The target was an Activator of Hsp90 ATPase homologue 1/2-like C-terminal domain-containing protein from Alphaproteobacteria.

Target sequence: MAGYKRIVEVDVPASAIYAAITSGVVNWWTTGSGDASEVGMVFSTRFGETYNHIKVAKLVPNECIEWDILEHYHANDTLKRDDEWTGTRILWNLIELDENRTRLEFTHEGLIESMECWDICEAGWNFFLLESLKPYLEKGEGQPFQHEQ

Starting minibinder sequence: MSEEQLKQRISNLKFEIRMLAAELKSLAKQLRRLINQYNNVAASSSGSSRRRRLRELMEMAAKLKKRIKKVVKEIEEDMEELAEVEAELEELER

Predicted complex (target, then binder):
Amino acid sequence: MAGYKRIVEVDVPASAIYAAITSGVVNWWTTGSGDASEVGMVFSTRFGETYNHIKVAKLVPNECIEWDILEHYHANDTLKRDDEWTGTRILWNLIELDENRTRLEFTHEGLIESMECWDICEAGWNFFLLESLKPYLEKGEGQPFQHEQ
Amino acid sequence: MSEEQLKQRISNLKFEIRMLAAELKSLAKQLRRLINQYNNVAASSSGSSRRRRLRELMEMAAKLKKRIKKVVKEIEEDMEELAEVEAELEELER
């Protein structure tokens, strides 16, 4: 139950948010490989040397998405632990307030304030949810992680 | 730089500064914990093991202080560049 939580209101239908999470992650979060659109599939995300392997644990069209973090490696010299997301869950709940306005209730279950990575991960989620996902959905102006070329 | 390149650079700098600020907060917490550990061990009645432990904690704190200084410098450099790029973009959009 304990974890990082954020409520975001977005001026789009729930279907747009659902699509961004299940098939559009590259547009607001980061790149990776695999398929996030079917239950049981495993996809990956990458931030330089940092990565996640994520299982799609539950899908209820336009209402609910659940992710299990199967494996996580955090490449950051400031941390003694490099795997703190492993075994945590990400819960996306979508509540349509009206035709073109939806409340996104985000929970990263198990990402708690006592973790070494808390400040870094909280800052990351605040950025990607509020300054990337929301503008991506409302204006097509996402700010996904930029990989060096 | 083109308007598009400037906007991309601004976005990258803002993200980097936020992540560096979060790292600084994490390092400050780690240093605070070390100082607390040092004070607790220093109040201990143990002899030679106490002295060795205090030396270890001081060495760890010195390493953290060095990393903190580096992160602060990187933030300052990024903030200076951000101001320059934002000013350049304003000129193009005038």
């Amino acid at each position: 139950m304990a974890g990082y939580k954020r409520i975001v209101e977005v001026d789009v239908p729930a279907s747009a948010i659902y699509a961004a999470i299940t098939s559009g992650v590259v547009n607001w979060w980061t790149t990776g490989s695999g398929d996030a659109s079917e239950v049981g599939m495993v996809f990956s995300t990458r931030f330089g040397e940092t990565y996640n392997h994520i299982k799609v644990a539950k899908l209820v069209p336009n209402e609910c998405i659940e992710w299990d973090i199967l494996e996580h490696y955090h490449a950051n010299d400031t941390l003694k632990r490099d795997d703190e997301w492993t075994g945590t869950r990400i819960l996306w709940n979508l509540i349509e307030l009206d035709e073109n306005r939806t409340r996104l209730e985000f929970t990263h279950e198990g990402l708690i304030e006592s973790m070494e990575c808390w400040d870094i991960c909280e800052a990351g989620w605040n950025f990607f949810l509020l300054e990337s996902l929301k503008p991506y959905l409302e204006k097509g102006e996402g700010q996904p992680f930029q990989h060096e070329q | 730089m083109s308007e598009e390149q400037l906007k991309q650079r601004i976005s990258n700098l803002k993200f980097e500064i936020r992540m560096l600020a979060a790292e600084l907060k994490s390092l400050a917490k780690q240093l605070r914990r070390l100082i607390n550990q040092y004070n607790n061990v220093a109040a201990s009645s143990s002899g030679s093991s106490r002295r060795r432990r205090l030396r270890e904690l001081m060495e760890m704190a010195a390493k953290l202080k060095k990393r903190i200084k580096k992160v602060v410098k990187e933030i300052e450099e990024d903030m200076e560049e951000l101001a320059e790029v934002e000013a350049e973009l304003e000129e193009l959009e005038r």

All structures and outcomes here were computed, and none was measured in an experiment.

## Trial 1: positions 22 and 24

With glycine in place of both Ala22 and Leu24 in its first helix, the binder was predicted to bind more tightly and became the running best. Ala22 had rested against the target's Ile120, whereas Gly22 only grazed Ile120 and Asp119. Position 24 made no lasting contact either way. Removing a methyl group may have eased a close fit, but glycine usually destabilizes helices, and neither substitution was tested alone.

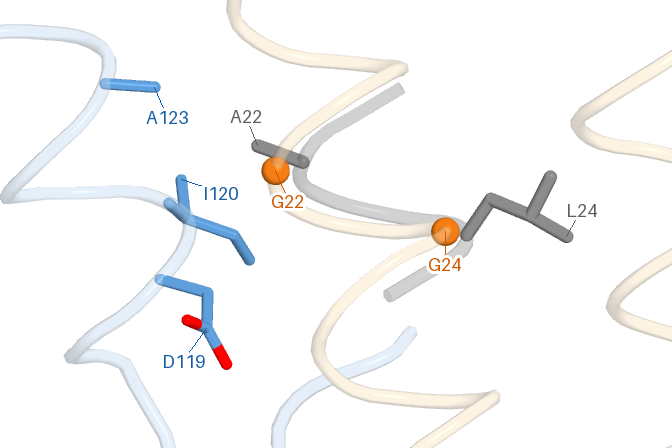
Glycine in place of Ala22 and Leu24 near the target's Asp119, Ile120 and Ala123, with old side chains gray, new ones orange and target residues blue. Here and below, any dashes link polar atoms that lie close in one sampled model; a bond that most other predictions lack is treated as absent in the text.

## Trial 2: positions 18 and 67

The binder bearing lysine in place of Arg18 and tyrosine in place of Arg67 fell far short of the running best in the prediction. Lys18 preserved the contact with the target's Phe127 and the salt bridge to Glu131. On the second helix, Arg67 had hydrogen-bonded to the backbone of the target's Thr78, while Tyr67 merely brushed Asp77. The binder's Glu23 also lost its contact with Thr78, and Lys25 its salt bridge to the target's Asp119, so the disturbance seemed to spread.

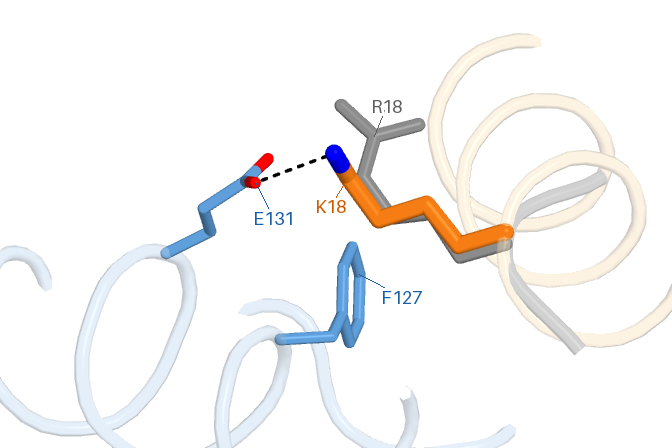
Lysine in place of Arg18, with the target's Phe127 and Glu131.

## Trial 3: positions 18 and 22

For the variant with lysine in place of Arg18 and asparagine in place of Gly22, predicted binding deteriorated sharply. It could not be placed reliably on the target, so its contacts were unknown. Asparagine may have crowded the target's Asp119 and Ile120, but Lys18 could also have contributed.

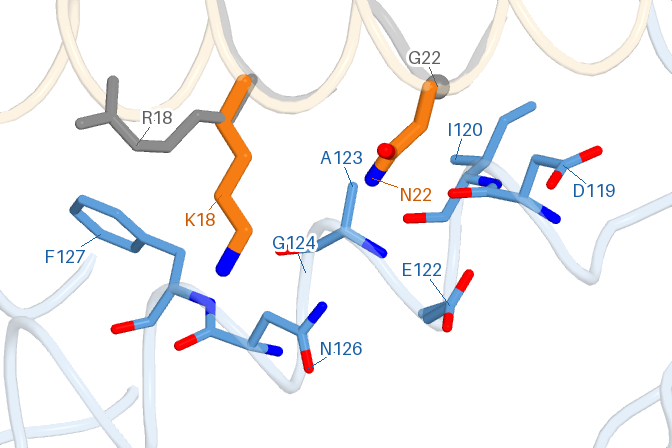
Lysine in place of Arg18 and asparagine in place of Gly22, overlaid on the earlier pose near the target's Asp119, Ile120, Ala123 and Phe127.

## Trial 4: position 25

With methionine in place of Lys25, modelled binding was worse. Methionine still lay against the target's Asp119 but, being uncharged, could not keep lysine's salt bridge. This lone substitution suggested that the positive charge mattered more than simply filling the space.

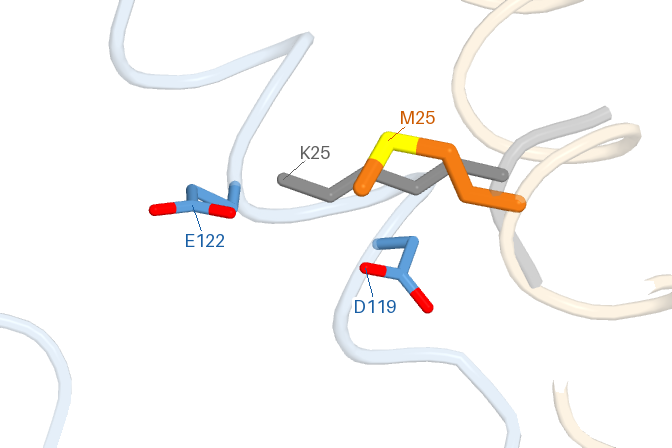
Methionine in place of Lys25, with the target's Asp119 and Glu122.

## Trial 5: positions 29 and 67

Next came asparagine in place of Lys29 and methionine in place of Arg67; relative to the running best, predicted binding deteriorated greatly. Short, neutral Asn29 hardly reached the target's Asp119, giving up another salt bridge to it. Met67 still touched the target's Thr78 but had no side-chain donor for the backbone hydrogen bond. Either loss could have been responsible.

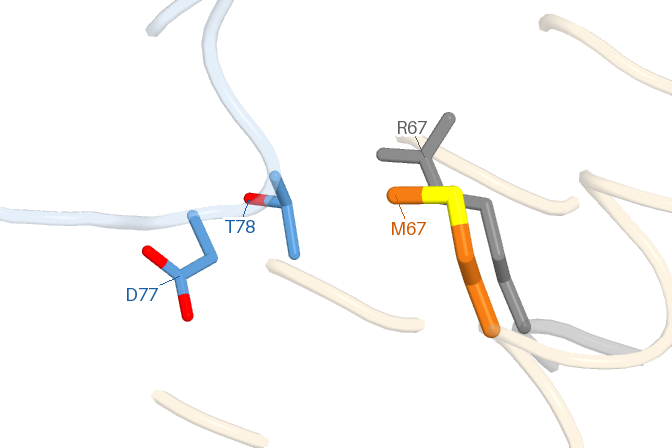
Methionine in place of Arg67, with the target's Asp77 and Thr78.

## Trial 6: positions 15 and 23

Methionine in place of Phe15, together with glutamine in place of Glu23, was predicted to be a major setback. No dependable binding position emerged. Phe15 had nestled among the target's Phe127, Phe128 and Phe145, an aromatic cluster that probably suited a flat ring better than flexible methionine. Glu23 had hydrogen-bonded to the target's Asn76 and touched Thr78 and Ile120, so removing its charge may have hurt too.

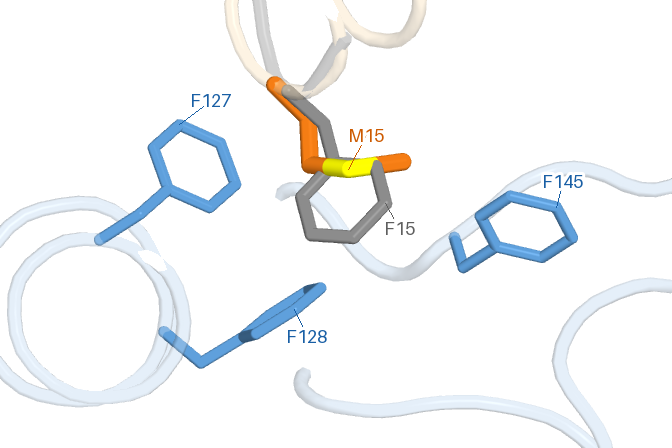
Methionine in place of Phe15, with the target's Phe127, Phe128 and Phe145.

## Trial 7: position 67

Given only tyrosine in place of Arg67, the binder was predicted to bind more loosely. The hydrogen bond to the target's Thr78 backbone disappeared, tyrosine found no lasting partner, and the binder's Glu23 again lost contact with Thr78. The drop was smaller than in trial 2, implying that Lys18 had added a cost there despite keeping its contacts.

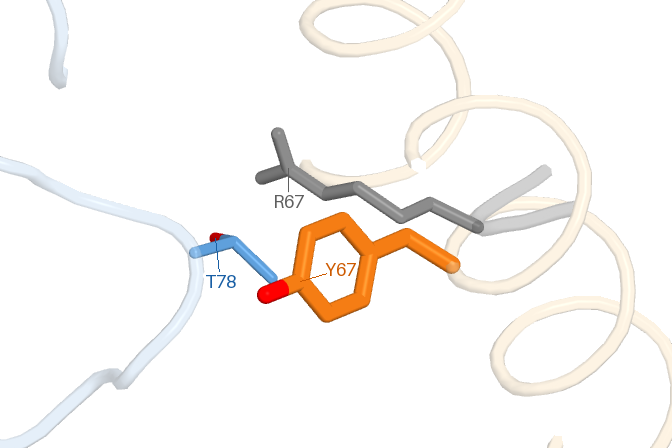
Tyrosine in place of Arg67, with the target's Thr78.

## Trial 8: positions 14 and 23

The binder bearing tyrosine in place of both Lys14 and Glu23 badly underperformed the running best in the model, and its placement was uncertain. Lys14 had only skimmed the target's Phe127 and Gln143, whereas Glu23 had been seated among Asn76, Thr78 and Ile120. A bulky ring at 23 was therefore the likelier problem, though this was not isolated.

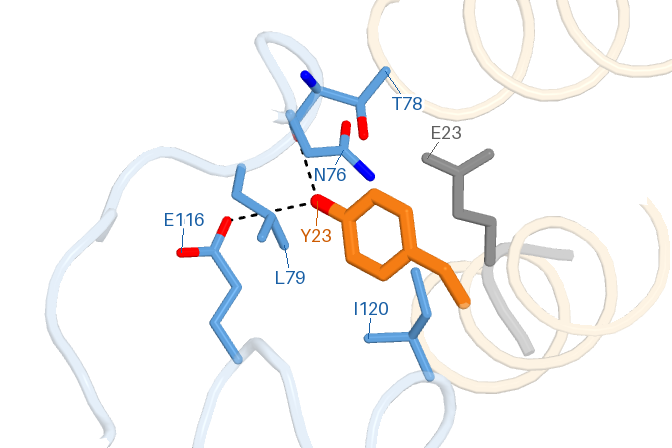
Tyrosine in place of Glu23, with the target's Asn76, Thr78 and Ile120.

## Trial 9: positions 8 and 14

For the variant with aspartate in place of Gln8 and arginine in place of Lys14, predicted binding stayed about the same. Asp8 kept the contact with the target's Gln146 and added a hydrogen bond to it. Arg14 leaned on the target's Phe127 and hydrogen-bonded to Gln143. Such bonds may gain little when they merely replace bonds to water. Neither substitution was kept.

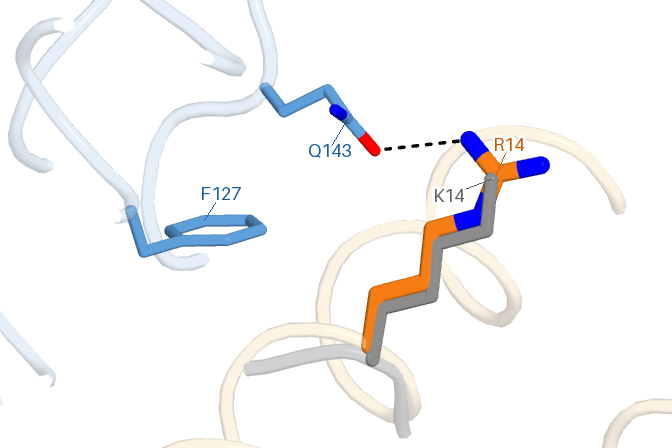
Arginine in place of Lys14, with the target's Phe127 and Gln143.

## Trial 10: positions 14 and 23

With glutamate in place of Lys14 and tyrosine in place of Glu23, computed binding was far worse. The model again could not settle on an arrangement. Tyr23 had now fared poorly with two different partners at 14, strengthening the suspicion that it did not fit beside the target's Asn76 and Thr78.

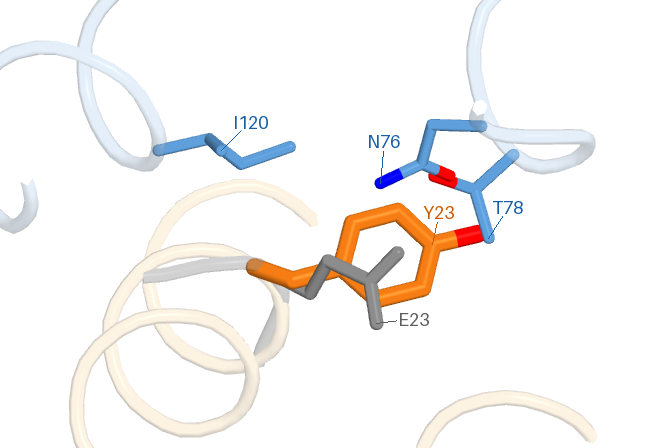
Tyrosine in place of Glu23, overlaid on the earlier pose with the target's Asn76, Thr78 and Ile120.

## Trial 11: positions 11 and 19

This trial put alanine in place of Ser11 and isoleucine in place of Met19; predicted binding improved, and the variant became the running best. Ala11 still touched the target's Gln143 without serine's hydrogen bond. Met19 had lain over the target's Gly124, while Ile19 met Ile120 instead. That hydrophobic pairing, or alanine's preference for helices, could have explained the gain. It came even though the binder's Lys29 lost its close fit with Asp119, and Arg67 its fit with Thr78.

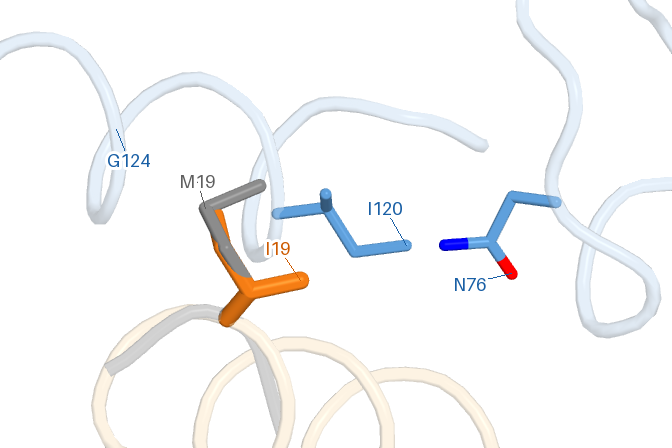
Isoleucine in place of Met19, with the target's Asn76, Ile120 and Gly124.

## Trial 12: positions 14 and 67

Arginine in place of Lys14, with aspartate in place of Arg67, was predicted to be a wash and was not kept. Position 14 traded contact with the target's Phe127 for a hydrogen bond to Gln143. Arg67, by now bonded to the backbone of the target's Asp77, gave way to an aspartate with no regular contact. Either the effects cancelled or Arg67 mattered less in this design.

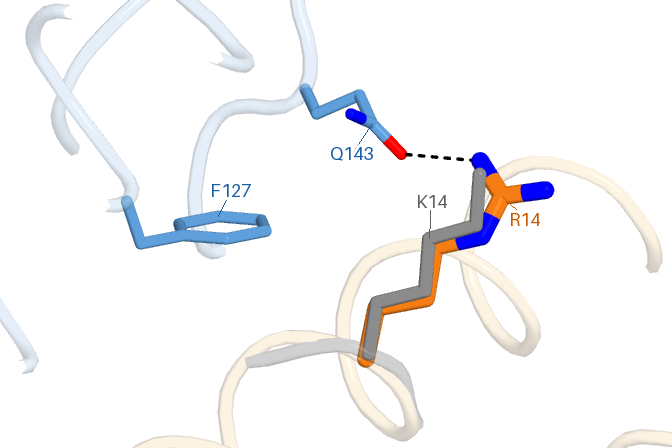
Arginine in place of Lys14, with the target's Phe127 and Gln143.

## Trial 13: positions 8 and 29

Once it carried asparagine in place of Gln8 and phenylalanine in place of Lys29, the binder was expected to bind far more loosely. Asn8 still touched the target's Gln146. Phe29, however, made no lasting contact, and the salt bridges from both Lys29 and Lys25 to the target's Asp119 vanished. That double loss was the more plausible cause.

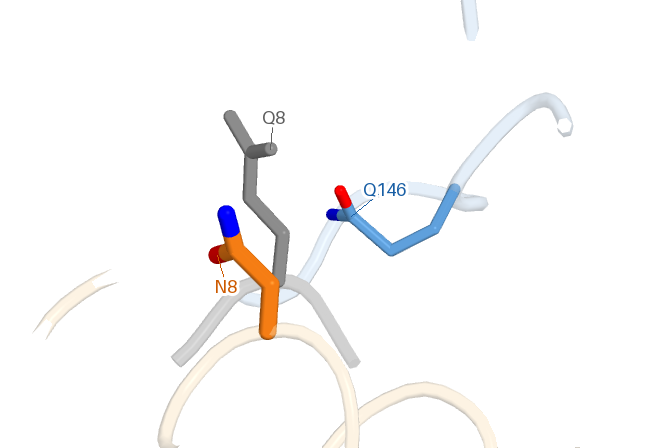
Asparagine in place of Gln8, with the target's Gln146.

## Trial 14: position 12

The binder bearing glutamine in place of Asn12 was predicted to perform far below the running best, with no trustworthy placement on the target. Asn12 had sat against the target's Gln146 and hydrogen-bonded to its backbone. Glutamine offers the same amide one carbon farther out, so this site probably demanded a precise reach.

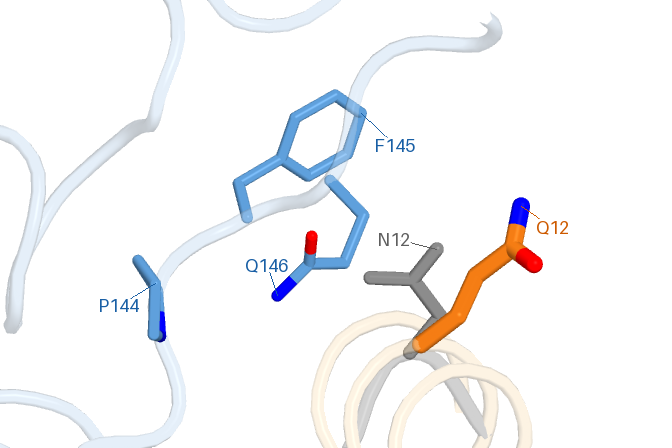
Glutamine in place of Asn12, overlaid on the earlier pose with the target's Pro144, Phe145 and Gln146.

## Trial 15: positions 18 and 27

For the variant with glutamate in place of Arg18 and glutamine in place of Leu27, modelled binding was essentially unchanged, and the running best stood. Glu18 stayed against the target's Phe127 but lost the salt bridge to Glu131. Gln27 scarcely met the target's Thr78, which leucine had touched, and the binder's Arg67 lost its bond to Asp77. The Glu131 bridge thus seemed dispensable. The contacts did not explain why charge reversal was tolerated when the lysine variants had fared poorly.

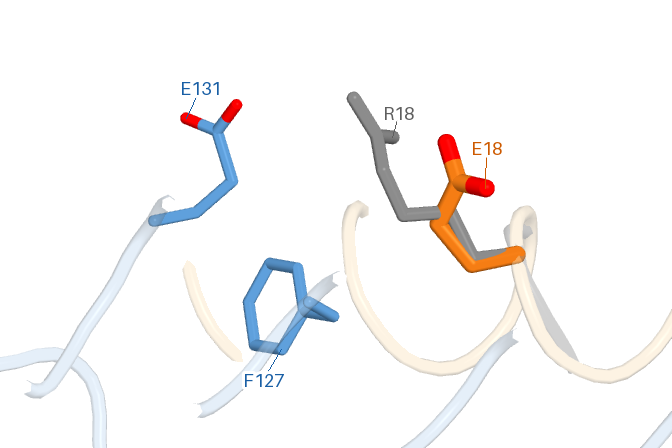
Glutamate in place of Arg18, with the target's Phe127 and Glu131.

## Trial 16: position 14

With asparagine in place of Lys14, predicted binding was better, making this the running best. Asn14 retained the contact with the target's Phe127 and added a hydrogen bond to Gln143. Elsewhere, the binder's Lys29 settled back against Asp119, while Leu27 left Thr78. Arg14 had made the same bond in paired substitutions without a net gain, so asparagine's shorter, neutral side chain may have been the advantage.

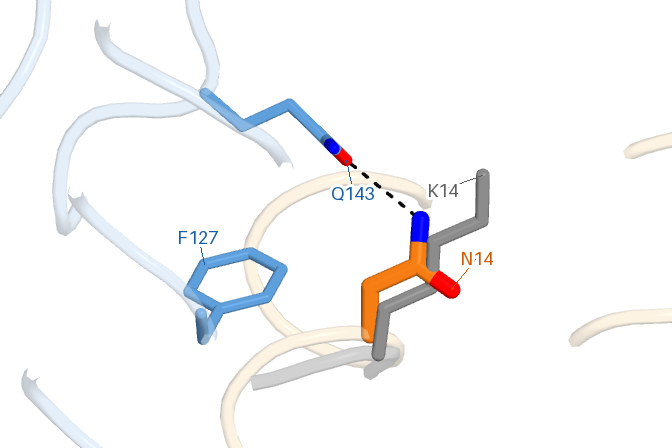
Asparagine in place of Lys14, with the target's Phe127 and Gln143.

## Trial 17: position 26

Then came alanine in place of Ser26; predicted binding held about level, and serine stayed. Serine had grazed the target's Glu116 and Asp119, and alanine grazed Thr78 and Asp119, suggesting that the hydroxyl did little. The binder's Phe15 picked up the target's Phe47, and Leu27 regained Thr78 as Glu23 lost it.

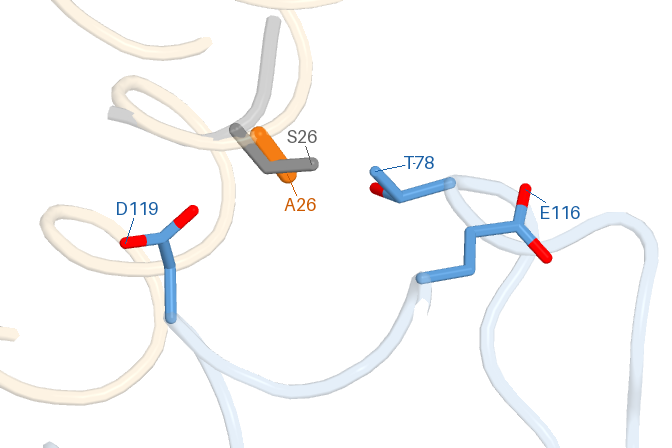
Alanine in place of Ser26, with the target's Thr78, Glu116 and Asp119.

## Trial 18: positions 49 and 76

Aspartate in place of Ser49, with alanine in place of Glu76, made little predicted difference and was not kept. Neither of these second-helix binder positions held a contact with the target before or after, which probably explained the result.

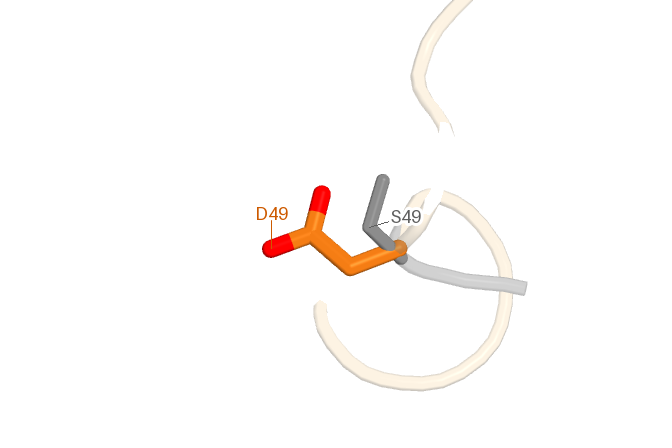
Aspartate in place of Ser49, with no target residue near enough to draw.

## The final design and what the predictions favored

The best design came from trial 16 and carried Ala11, Asn14, Ile19, Gly22 and Gly24. It was predicted to bind far better than the start, with a confidently modelled interface.

Final sequence: MSEEQLKQRIANLNFEIRILAGEGKSLAKQLRRLINQYNNVAASSSGSSRRRRLRELMEMAAKLKKRIKKVVKEIEEDMEELAEVEAELEELER

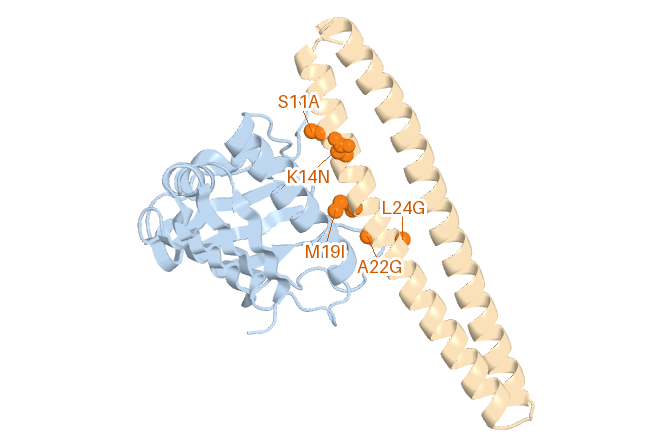
The whole final complex, with the target pale blue, the binder pale orange and side chains that differ from the start as orange spheres.

The binder's first helix carried the interface. The predictions favored asparagine at 12 for the target's Gln146 backbone, asparagine at 14 for Gln143 and Phe127, and positive charge at 25 for Asp119. Paired substitutions supported, less directly, lysine at 29 for that same aspartate, phenylalanine at 15 in the target's aromatic cluster, and glutamate at 23 beside Asn76. They also favored small residues at 11 and 22, with isoleucine at 19 against Ile120. Binder positions 8, 26 and 27 appeared more forgiving.

The predictions argued against lengthening Asn12, removing the charges facing Asp119, or using tyrosine at 67, and more tentatively against lysine at 18 or bulkier residues at 22 and 23. Overall, they favored side chains of the right size and charge over simply adding hydrogen bonds.